# Mutating an antibody Fv against a Bradyrhizobium DUF6894 protein

The target is a DUF6894 family protein from an unclassified Bradyrhizobium.

Target sequence: MMRHPHFPSMPHYHFELANGHRIPDPRGLDCKDNEDAIAKAHQIANAMAVEVGETPRCLVVVDDEGNDLCKVPIALSP

Starting Fv, with heavy (HC) and light (LC) chains each numbered sequentially: VH: EVQLVQSGAEVKKPGSSVKVSCKASGGSFRESAISWVRQAPGQGLEWMGGYLIILGAANYAQKFQGRVTITADESTSTAYMELSSLRSEDTAVYYCARGDLKDGKDPAPGLPQFAYWGQGTLVTVSS VL: DIQMTQSPSSLSASVGDRVTITCRASQSINVKLNWYQQKPGKAPKLLIYDADKLESGVPSRFSGSGSGTDFTLTISSLQPEDFATYYCQQNYRLPYTFGQGTKLEIK

Here is the predicted structure of the unmutated complex.
């Protein structure tokens, strides 16, 4: 069995809260790919939605190059 | 595979505080939410609060706001619940419960269900 | 807060009986309703999540149904080990809330 010289690393993402400003997520999370990061952002946003609020809030998925991939609203369902 | 092991039973006097620990093993601690649920003798289950590890953020039931503090230490995969200003009515078994973030998505909004539970910690408050 | 009301508070039944427990939410929770079993001296155990999904390792005699505000847990053929208290719980929004429990006694 041949060994690789190194193991591939998973892509790294940050989940930043946008509530008038951006609150950074310095630790971030390793996710399988962009689609996985976006799915996790939706679950995190669901956990943050505590009342029918009014200041718009979003969770922004940021890749390790600093690109905004997606903005996920933090909102209670009807 | 996922296990939650809690600290041992405690006997406390009114007015004091108690801090209960919950050590998790298995799975991804960072991708989990840890809740604390208590049960007074002969009574039902009551959610006290929870902690979403990835955000480092706690939420508390209004009844406990101001008396409960929930934290976590990722380096030891351990969550903590501290309840202050204890009264005899706080005599209960305190459980930690864990729900994990999942890859799949649910089109409806929601929170993790409590798939894993610690063994419970009896806290007795008496003079 | 979303209030969860279980019915009945207690019941007795014989081995082999079909048992139904109901849970009503004070507002719609879609399908975000879970059922737990708790035996004396033990932690609760998840049986059903998302109203009708059976947790891994749970016997198939347990089933759940409902959406919106009205939910049921059914045990199709009661076994002696099903003596326990059953709780519903919504996970639609914080705070999590539980029903008051249903104590099931086996005759």
């Amino acid at each position: 069995m041949m060994r690789h010289p190194h193991f591939p690393s998973m892509p790294h993402y940050h989940f930043e809260l946008a509530n008038g400003h951006r609150i950074p997520d310095p630790r971030g999370l390793d996710c399988k790919d962009n689609e996985d990061a976006i799915a996790k952002a939706h679950q995190i946003a669901n956990a943050m939605a505590v009342e029918v609020g009014e200041t718009p809030r979003c969770l922004v998925v940021v890749d390790d190059e600093g690109n905004d991939l997606c903005k996920v609203p933090i909102a209670l369902s009807p | 595979e996922v296990q939650l092991v809690q600290s041992g039973a405690e006997v406390k006097k009114p007015g004091s505080s108690v801090k209960v620990s919950c050590k998790a093993s298995g799975g991804s601690f960072r991708e989990s939410a840890i809740s604390w649920v208590r049960q007074a003798p002969g009574q039902g289950l009551e959610w006290m609060g929870g902690y979403l590890i990835i955000l480092g953020a706690a939420n508390y039931a209004q009844k406990f706001q101001g008396r409960v503090t929930i934290t976590a230490d990722e380096s030891t995969s351990t969550a903590y619940m501290e309840l202050s200003s204890l009264r005899s009515e706080d005599t209960a078994v305190y459980y930690c419960a864990r729900g994990d973030l999942k890859d799949g998505k649910d089109p409806a909004p929601g929170l993790p269900q409590f798939a894993y539970w610690g063994q419970g910690t009896l806290v007795t408050v008496s003079s | 807060d979303i209030q969860m009301t279980q019915s009945p508070s207690s019941l007795s039944a014989s081995v082999g009986d079909r048992v139904t427990i109901t849970c009503r939410a004070s507002q719609s929770i879609n399908v975000k309703l879970n059922w737990y079993q708790q035996k004396p001296g033990k932690a609760p155990k998840l049986l059903i999540y998302d109203a009708d999904k059976l947790e891994s390792g749970v016997p198939s005699r347990f089933s759940g149904s409902g959406s919106g505000t009205d939910f049921t847990l059914t045990i199709s053929s009661l076994q002696p080990e099903d003596f326990a208290t059953y709780y519903c719980q919504q996970n639609y929004r914080l705070p999590y809330t539980f029903g008051q429990g249903t104590k099931l006694e086996i005759k």

Every structure and effect on binding here is a computed prediction, not a measurement.

## Round 1

The starting design is our reference, the best so far. Its HC I54 (CDR-H2) packs against target F15, L29 and I44, while LC Y92 (CDR-L3) hydrogen-bonds to the backbone of target S77 and P78. Do I to Y at HC position 54 and Y to I at LC position 92 damage the interface?

Yes, predicted binding suffers. No reliable pose emerges. Tyrosine may crowd the hydrophobic patch, and isoleucine lacks a hydrogen-bonding side chain; either could be responsible.

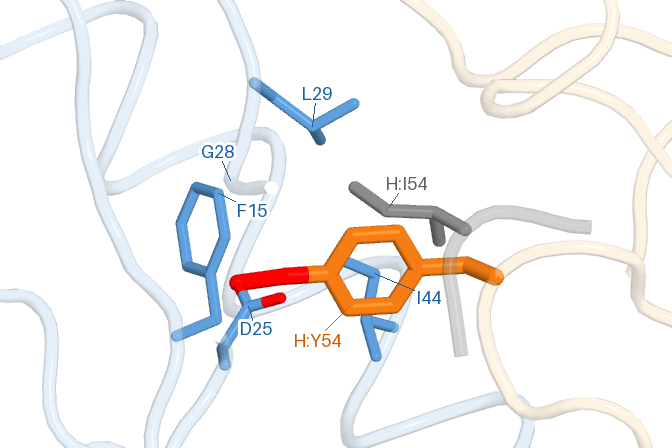
I to Y at HC position 54 near target F15, L29 and I44, with the old side chain gray, the new one orange and target residues blue. Only one of the repeated predictions is pictured each time, with dashes for its possible hydrogen bonds; the text goes by what most predictions agree on, which may be fewer bonds.

## Round 2

HC D103 (CDR-H3) forms a salt bridge with target K40, close to the like-charged D36. Any binding benefit from D to E at position 103?

No predicted benefit, no harm. The longer glutamate only grazes both residues, so lost attraction may be offset by relieved repulsion. The reference keeps aspartate.

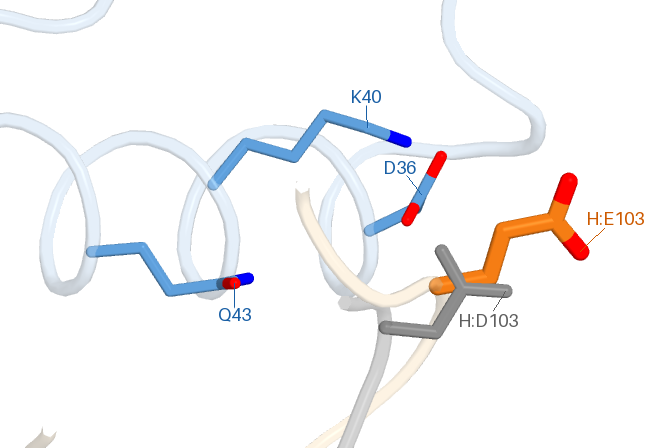
D to E at HC position 103, with target D36, K40 and Q43.

## Round 3

HC R30 (CDR-H1) pairs with target D25, lies against R27 and hydrogen-bonds to the G28 backbone. HC G110 (CDR-H3) brushes target N46. Do R to E at position 30 and G to S at position 110 improve complementarity?

No, modelled binding worsens. The pose becomes uncertain. Glutamate could repel target D25, though losing glycine's flexibility may also matter.

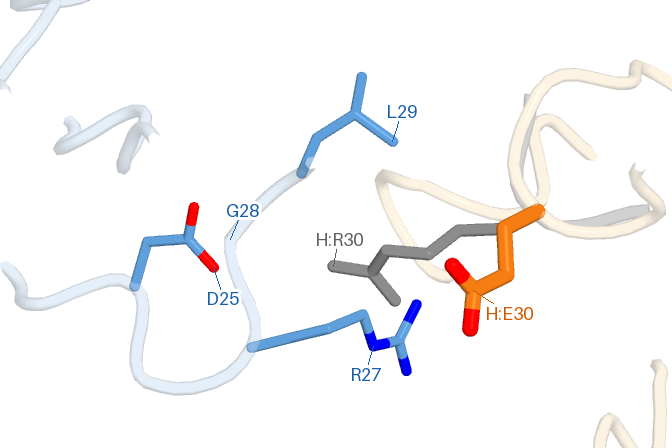
R to E at HC position 30, with target D25, R27, G28 and L29.

## Round 4

HC K102 (CDR-H3) hydrogen-bonds through its backbone to target Q43. Does K to V at position 102 improve binding?

No, it makes predicted binding worse. No dependable pose is found. Valine has the same backbone atoms, so the contact alone cannot explain this; its branched side chain may reshape the loop.

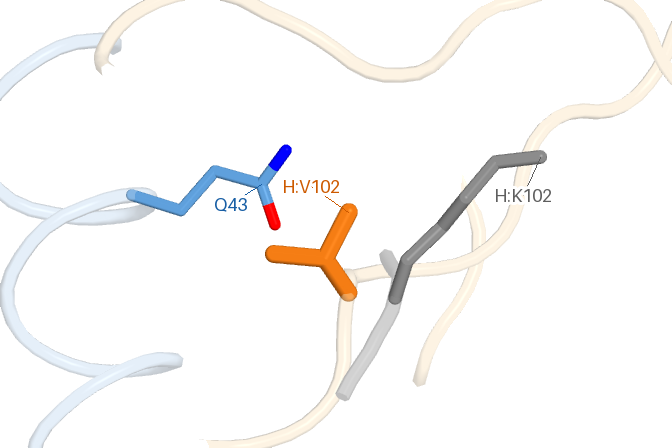
K to V at HC position 102, with target Q43.

## Round 5

In CDR-H3, HC L101 rests on target Q43 and I44, while HC G104 has no lasting contact. Do L to A at position 101 and G to S at position 104 improve binding, or are they a liability?

They are a predicted liability. The model cannot place the variant with confidence. Alanine probably leaves a packing gap, and serine may restrict the loop.

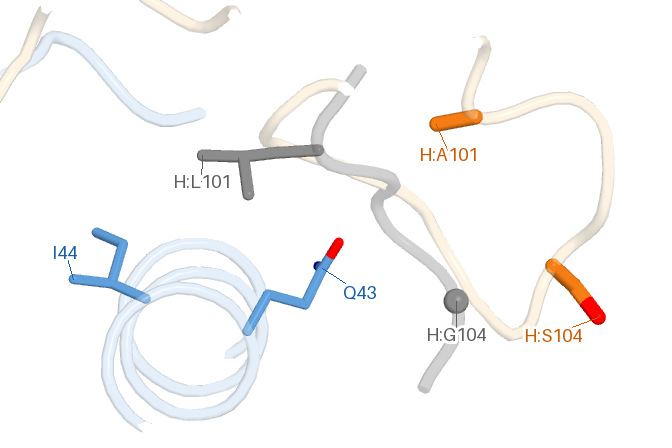
L to A at HC position 101 and G to S at HC position 104, laid onto the earlier design's pose, with target Q43 and I44.

## Round 6

HC R30 engages target D25, R27 and G28, and HC G110 skims target N46. Do R to W at position 30 and G to N at position 110 make a better or a worse binder?

A worse one, the model predicts. Again there is no trustworthy pose. Tryptophan cannot form a salt bridge, but both rounds replacing HC R30 also replace HC G110, leaving the cause open.

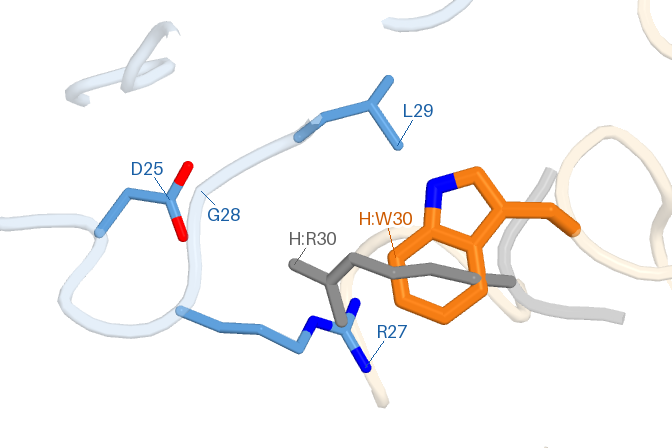
R to W at HC position 30, with target D25, R27, G28 and L29.

## Round 7

HC P112 (CDR-H3) makes no steady contact with the target. Does P to F at position 112 damage the interface?

No, predicted binding benefits greatly, and this becomes the reference. The new ring packs on target helix residue A47. HC L111 shifts from A47 to Q43, and HC K105 gains a salt bridge to target E35. Alanine's small side chain likely leaves room for a ring, and removing proline may let the loop settle along the helix.

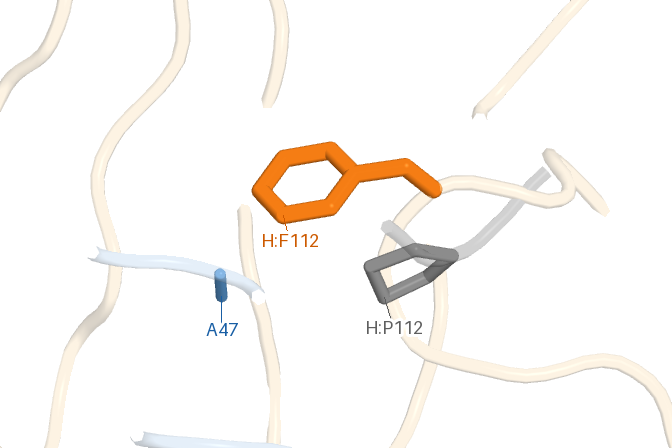
P to F at HC position 112, with target A47.

## Round 8

HC D103 now touches target K32, besides pairing with K40 near D36. Any binding benefit from D to E at position 103 in this setting?

Predicted binding stays about level, so the reference stands. Glutamate keeps the K40 bridge and D36 proximity but leaves K32. HC K102 takes over packing on target Q43 from HC L111. Either acid seems acceptable here.

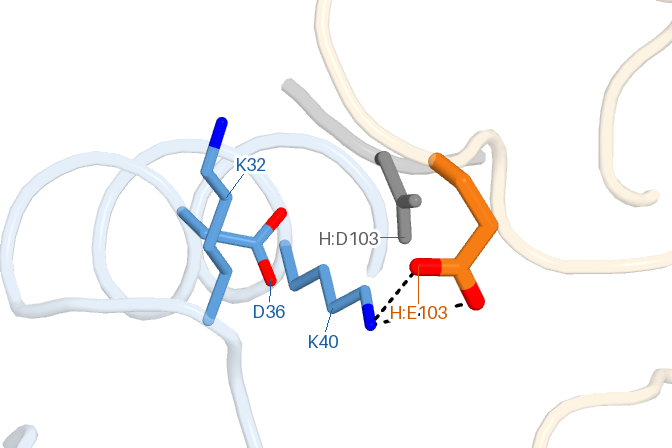
D to E at HC position 103, with target K32, D36 and K40.

## Round 9

HC E31 (CDR-H1) lies against target L29 and forms a salt bridge with K40. LC R93 (CDR-L3) packs on target L76 and hydrogen-bonds to the S77 backbone. Do E to D at HC position 31 and R to F at LC position 93 improve complementarity?

No, computed binding worsens. Aspartate, apparently too short, loses K40 and barely reaches L29. Phenylalanine keeps L76 but loses the hydrogen bond. LC Y92 also loses its bond to target P78, and HC L111 its Q43 packing.

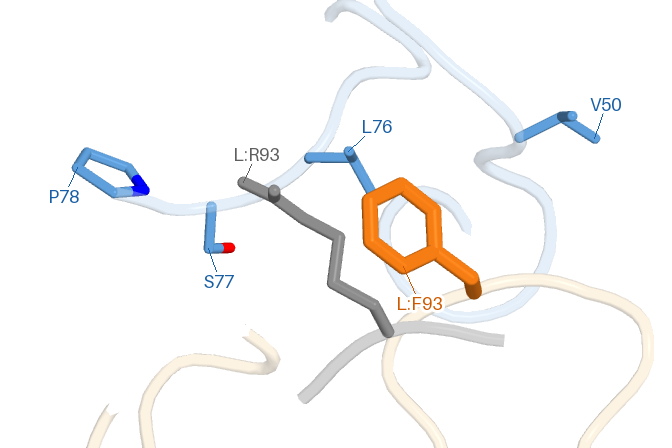
R to F at LC position 93, with target V50, L76, S77 and P78.

## Round 10

HC L55 (CDR-H2) packs on target I44, M48 and L59, while LC L94 (CDR-L3) only grazes target A47, A49 and V50. Do L to F at HC position 55 and L to K at LC position 94 improve binding?

Yes, predicted binding improves, and both join the reference. Phenylalanine keeps leucine's contacts and adds target F15, probably filling the hydrophobic patch more fully. Lysine hydrogen-bonds to the backbone of target A47 and A49, where the helix ends and carbonyls are likely free to accept a donor. Their separate contributions are unknown.

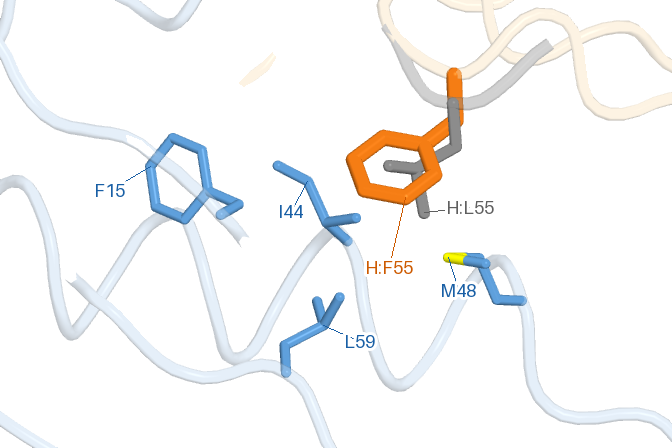
L to F at HC position 55, with target F15, I44, M48 and L59.

## Round 11

HC L52 (CDR-H2) sits against target A47, and HC L101 against target Q43 and I44. Do L to V at position 52 and L to F at position 101 improve binding, or are they a liability?

They are a large predicted liability. Valine scarcely reaches A47. Phenylalanine adds target K40, but HC F55 loses target F15 and L59. The bulkier ring may push the binder off that patch, or the shorter valine may support it poorly.

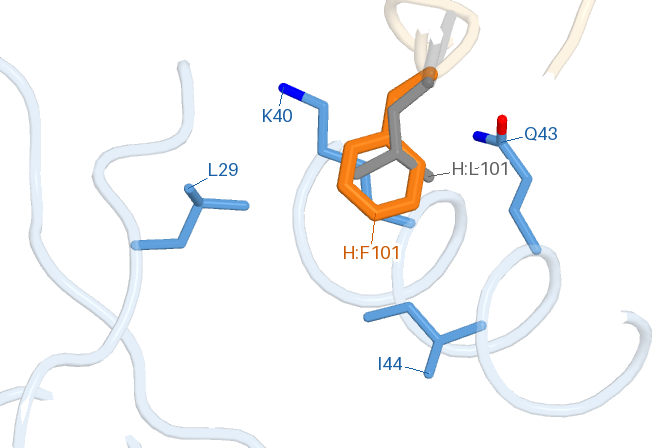
L to F at HC position 101, with target L29, K40, Q43 and I44.

## Round 12

HC L52 contacts target A47, and LC R93 holds target L76 and S77. Do L to Q at HC position 52 and R to F at LC position 93 make a better or a worse binder?

A worse binder, by prediction. Glutamine keeps A47 and adds packing and a backbone hydrogen bond at target I44, while HC N59 bonds to A47. However, HC I54 loses target L29, and phenylalanine trades arginine's contacts for target P78. The losses apparently outweigh the new bonds.

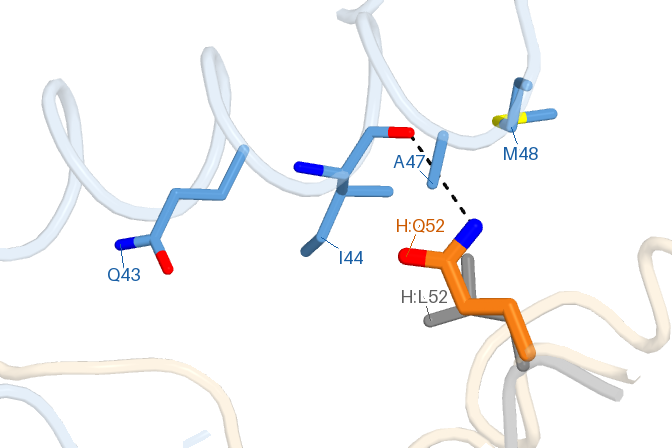
L to Q at HC position 52, with target Q43, I44, A47 and M48.

## Round 13

HC E31 touches target L29 and K40, and the HC G104 backbone now hydrogen-bonds to target D36. Do E to F at position 31 and G to K at position 104 damage the interface?

Yes, predicted binding suffers badly. Phenylalanine keeps L29 but forfeits the K40 salt bridge. Lysine keeps the backbone bond and packs on target E35, D36 and A39 without forming a salt bridge. HC R30, I54 and F55 lose contacts with target G28, L29 and F15 respectively, suggesting the binder shifts.

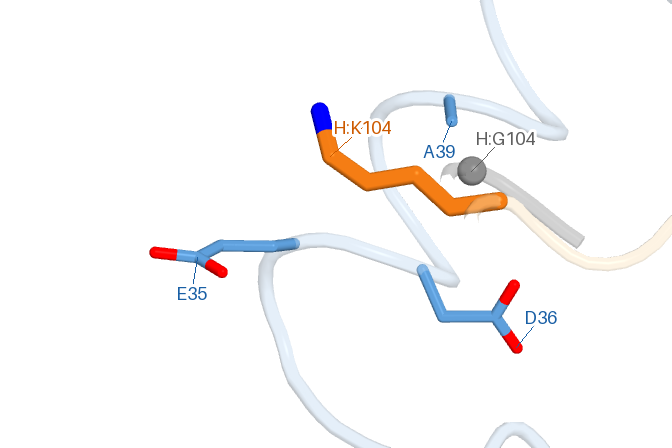
G to K at HC position 104, with target E35, D36 and A39.

## Round 14

In CDR-H3, HC G104 bonds to target D36 and HC L111 packs on target Q43. Any binding benefit from G to D at position 104 and L to Y at position 111?

None; the pair is a predicted liability. Aspartate keeps the bond and packs on D36 and A39, but brings negative charge near target E35. Tyrosine leaves Q43 for I44 and A47. Position 104 may simply prefer no side chain, although it is never mutated alone.

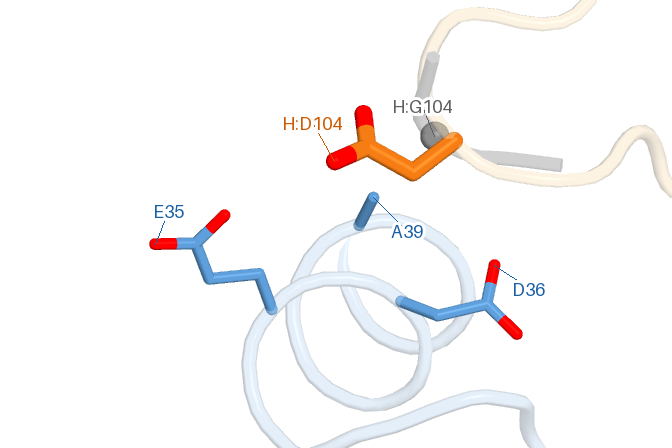
G to D at HC position 104, with target E35, D36 and A39.

## Round 15

HC D106 (CDR-H3) brushes target K32, while LC R93 engages target L76 and S77. Do D to G at HC position 106 and R to S at LC position 93 improve complementarity?

No, modelled binding worsens. Glycine makes no steady contact, and serine packs only on target P78. Every replacement of LC R93 loses the S77 hydrogen bond, a plausible shared cause, though each comes with another mutation.

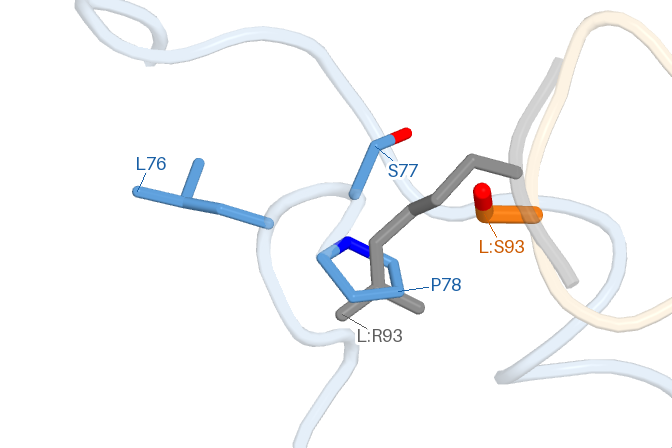
R to S at LC position 93, with target L76, S77 and P78.

## What the target wants

The best design comes from round 10 and carries P to F at HC position 112, L to F at HC position 55 and L to K at LC position 94. Its predicted binding is far better than the start's, with a confidently modelled interface.

Final sequence: VH: EVQLVQSGAEVKKPGSSVKVSCKASGGSFRESAISWVRQAPGQGLEWMGGYLIIFGAANYAQKFQGRVTITADESTSTAYMELSSLRSEDTAVYYCARGDLKDGKDPAPGLFQFAYWGQGTLVTVSS VL: DIQMTQSPSSLSASVGDRVTITCRASQSINVKLNWYQQKPGKAPKLLIYDADKLESGVPSRFSGSGSGTDFTLTISSLQPEDFATYYCQQNYRKPYTFGQGTKLEIK

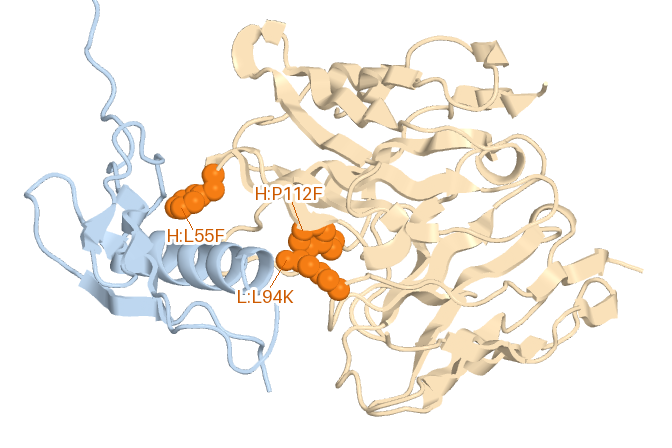
The final complex, with the target pale blue, the binder pale orange and side chains that differ from the start as orange spheres.

The predictions favor well-fitted hydrophobic side chains along the target's helix. The clearest case is phenylalanine at HC 112, against target A47. They also favor phenylalanine at HC 55, against target F15, I44, M48 and L59, supported by HC L52, I54, L101 and L111.

Around that core, they favor polar partners: HC E31 and either acid at HC 103 for target K40, HC R30 for the G28 backbone, and framework HC E74 for target R27. Long hydrogen-bond donors at LC 92, 93 and 94 suit the target backbone at P78, S77 and A47/A49 respectively.

The predictions argue against valine at HC 102. More tentatively, since the evidence comes from paired mutations, avoid resizing HC L101, replacing the glycines at HC 104 and 110, or giving up HC R30, HC E31 or LC R93. Extra contacts do not appear to pay when they cost the existing hold on target F15 and L29.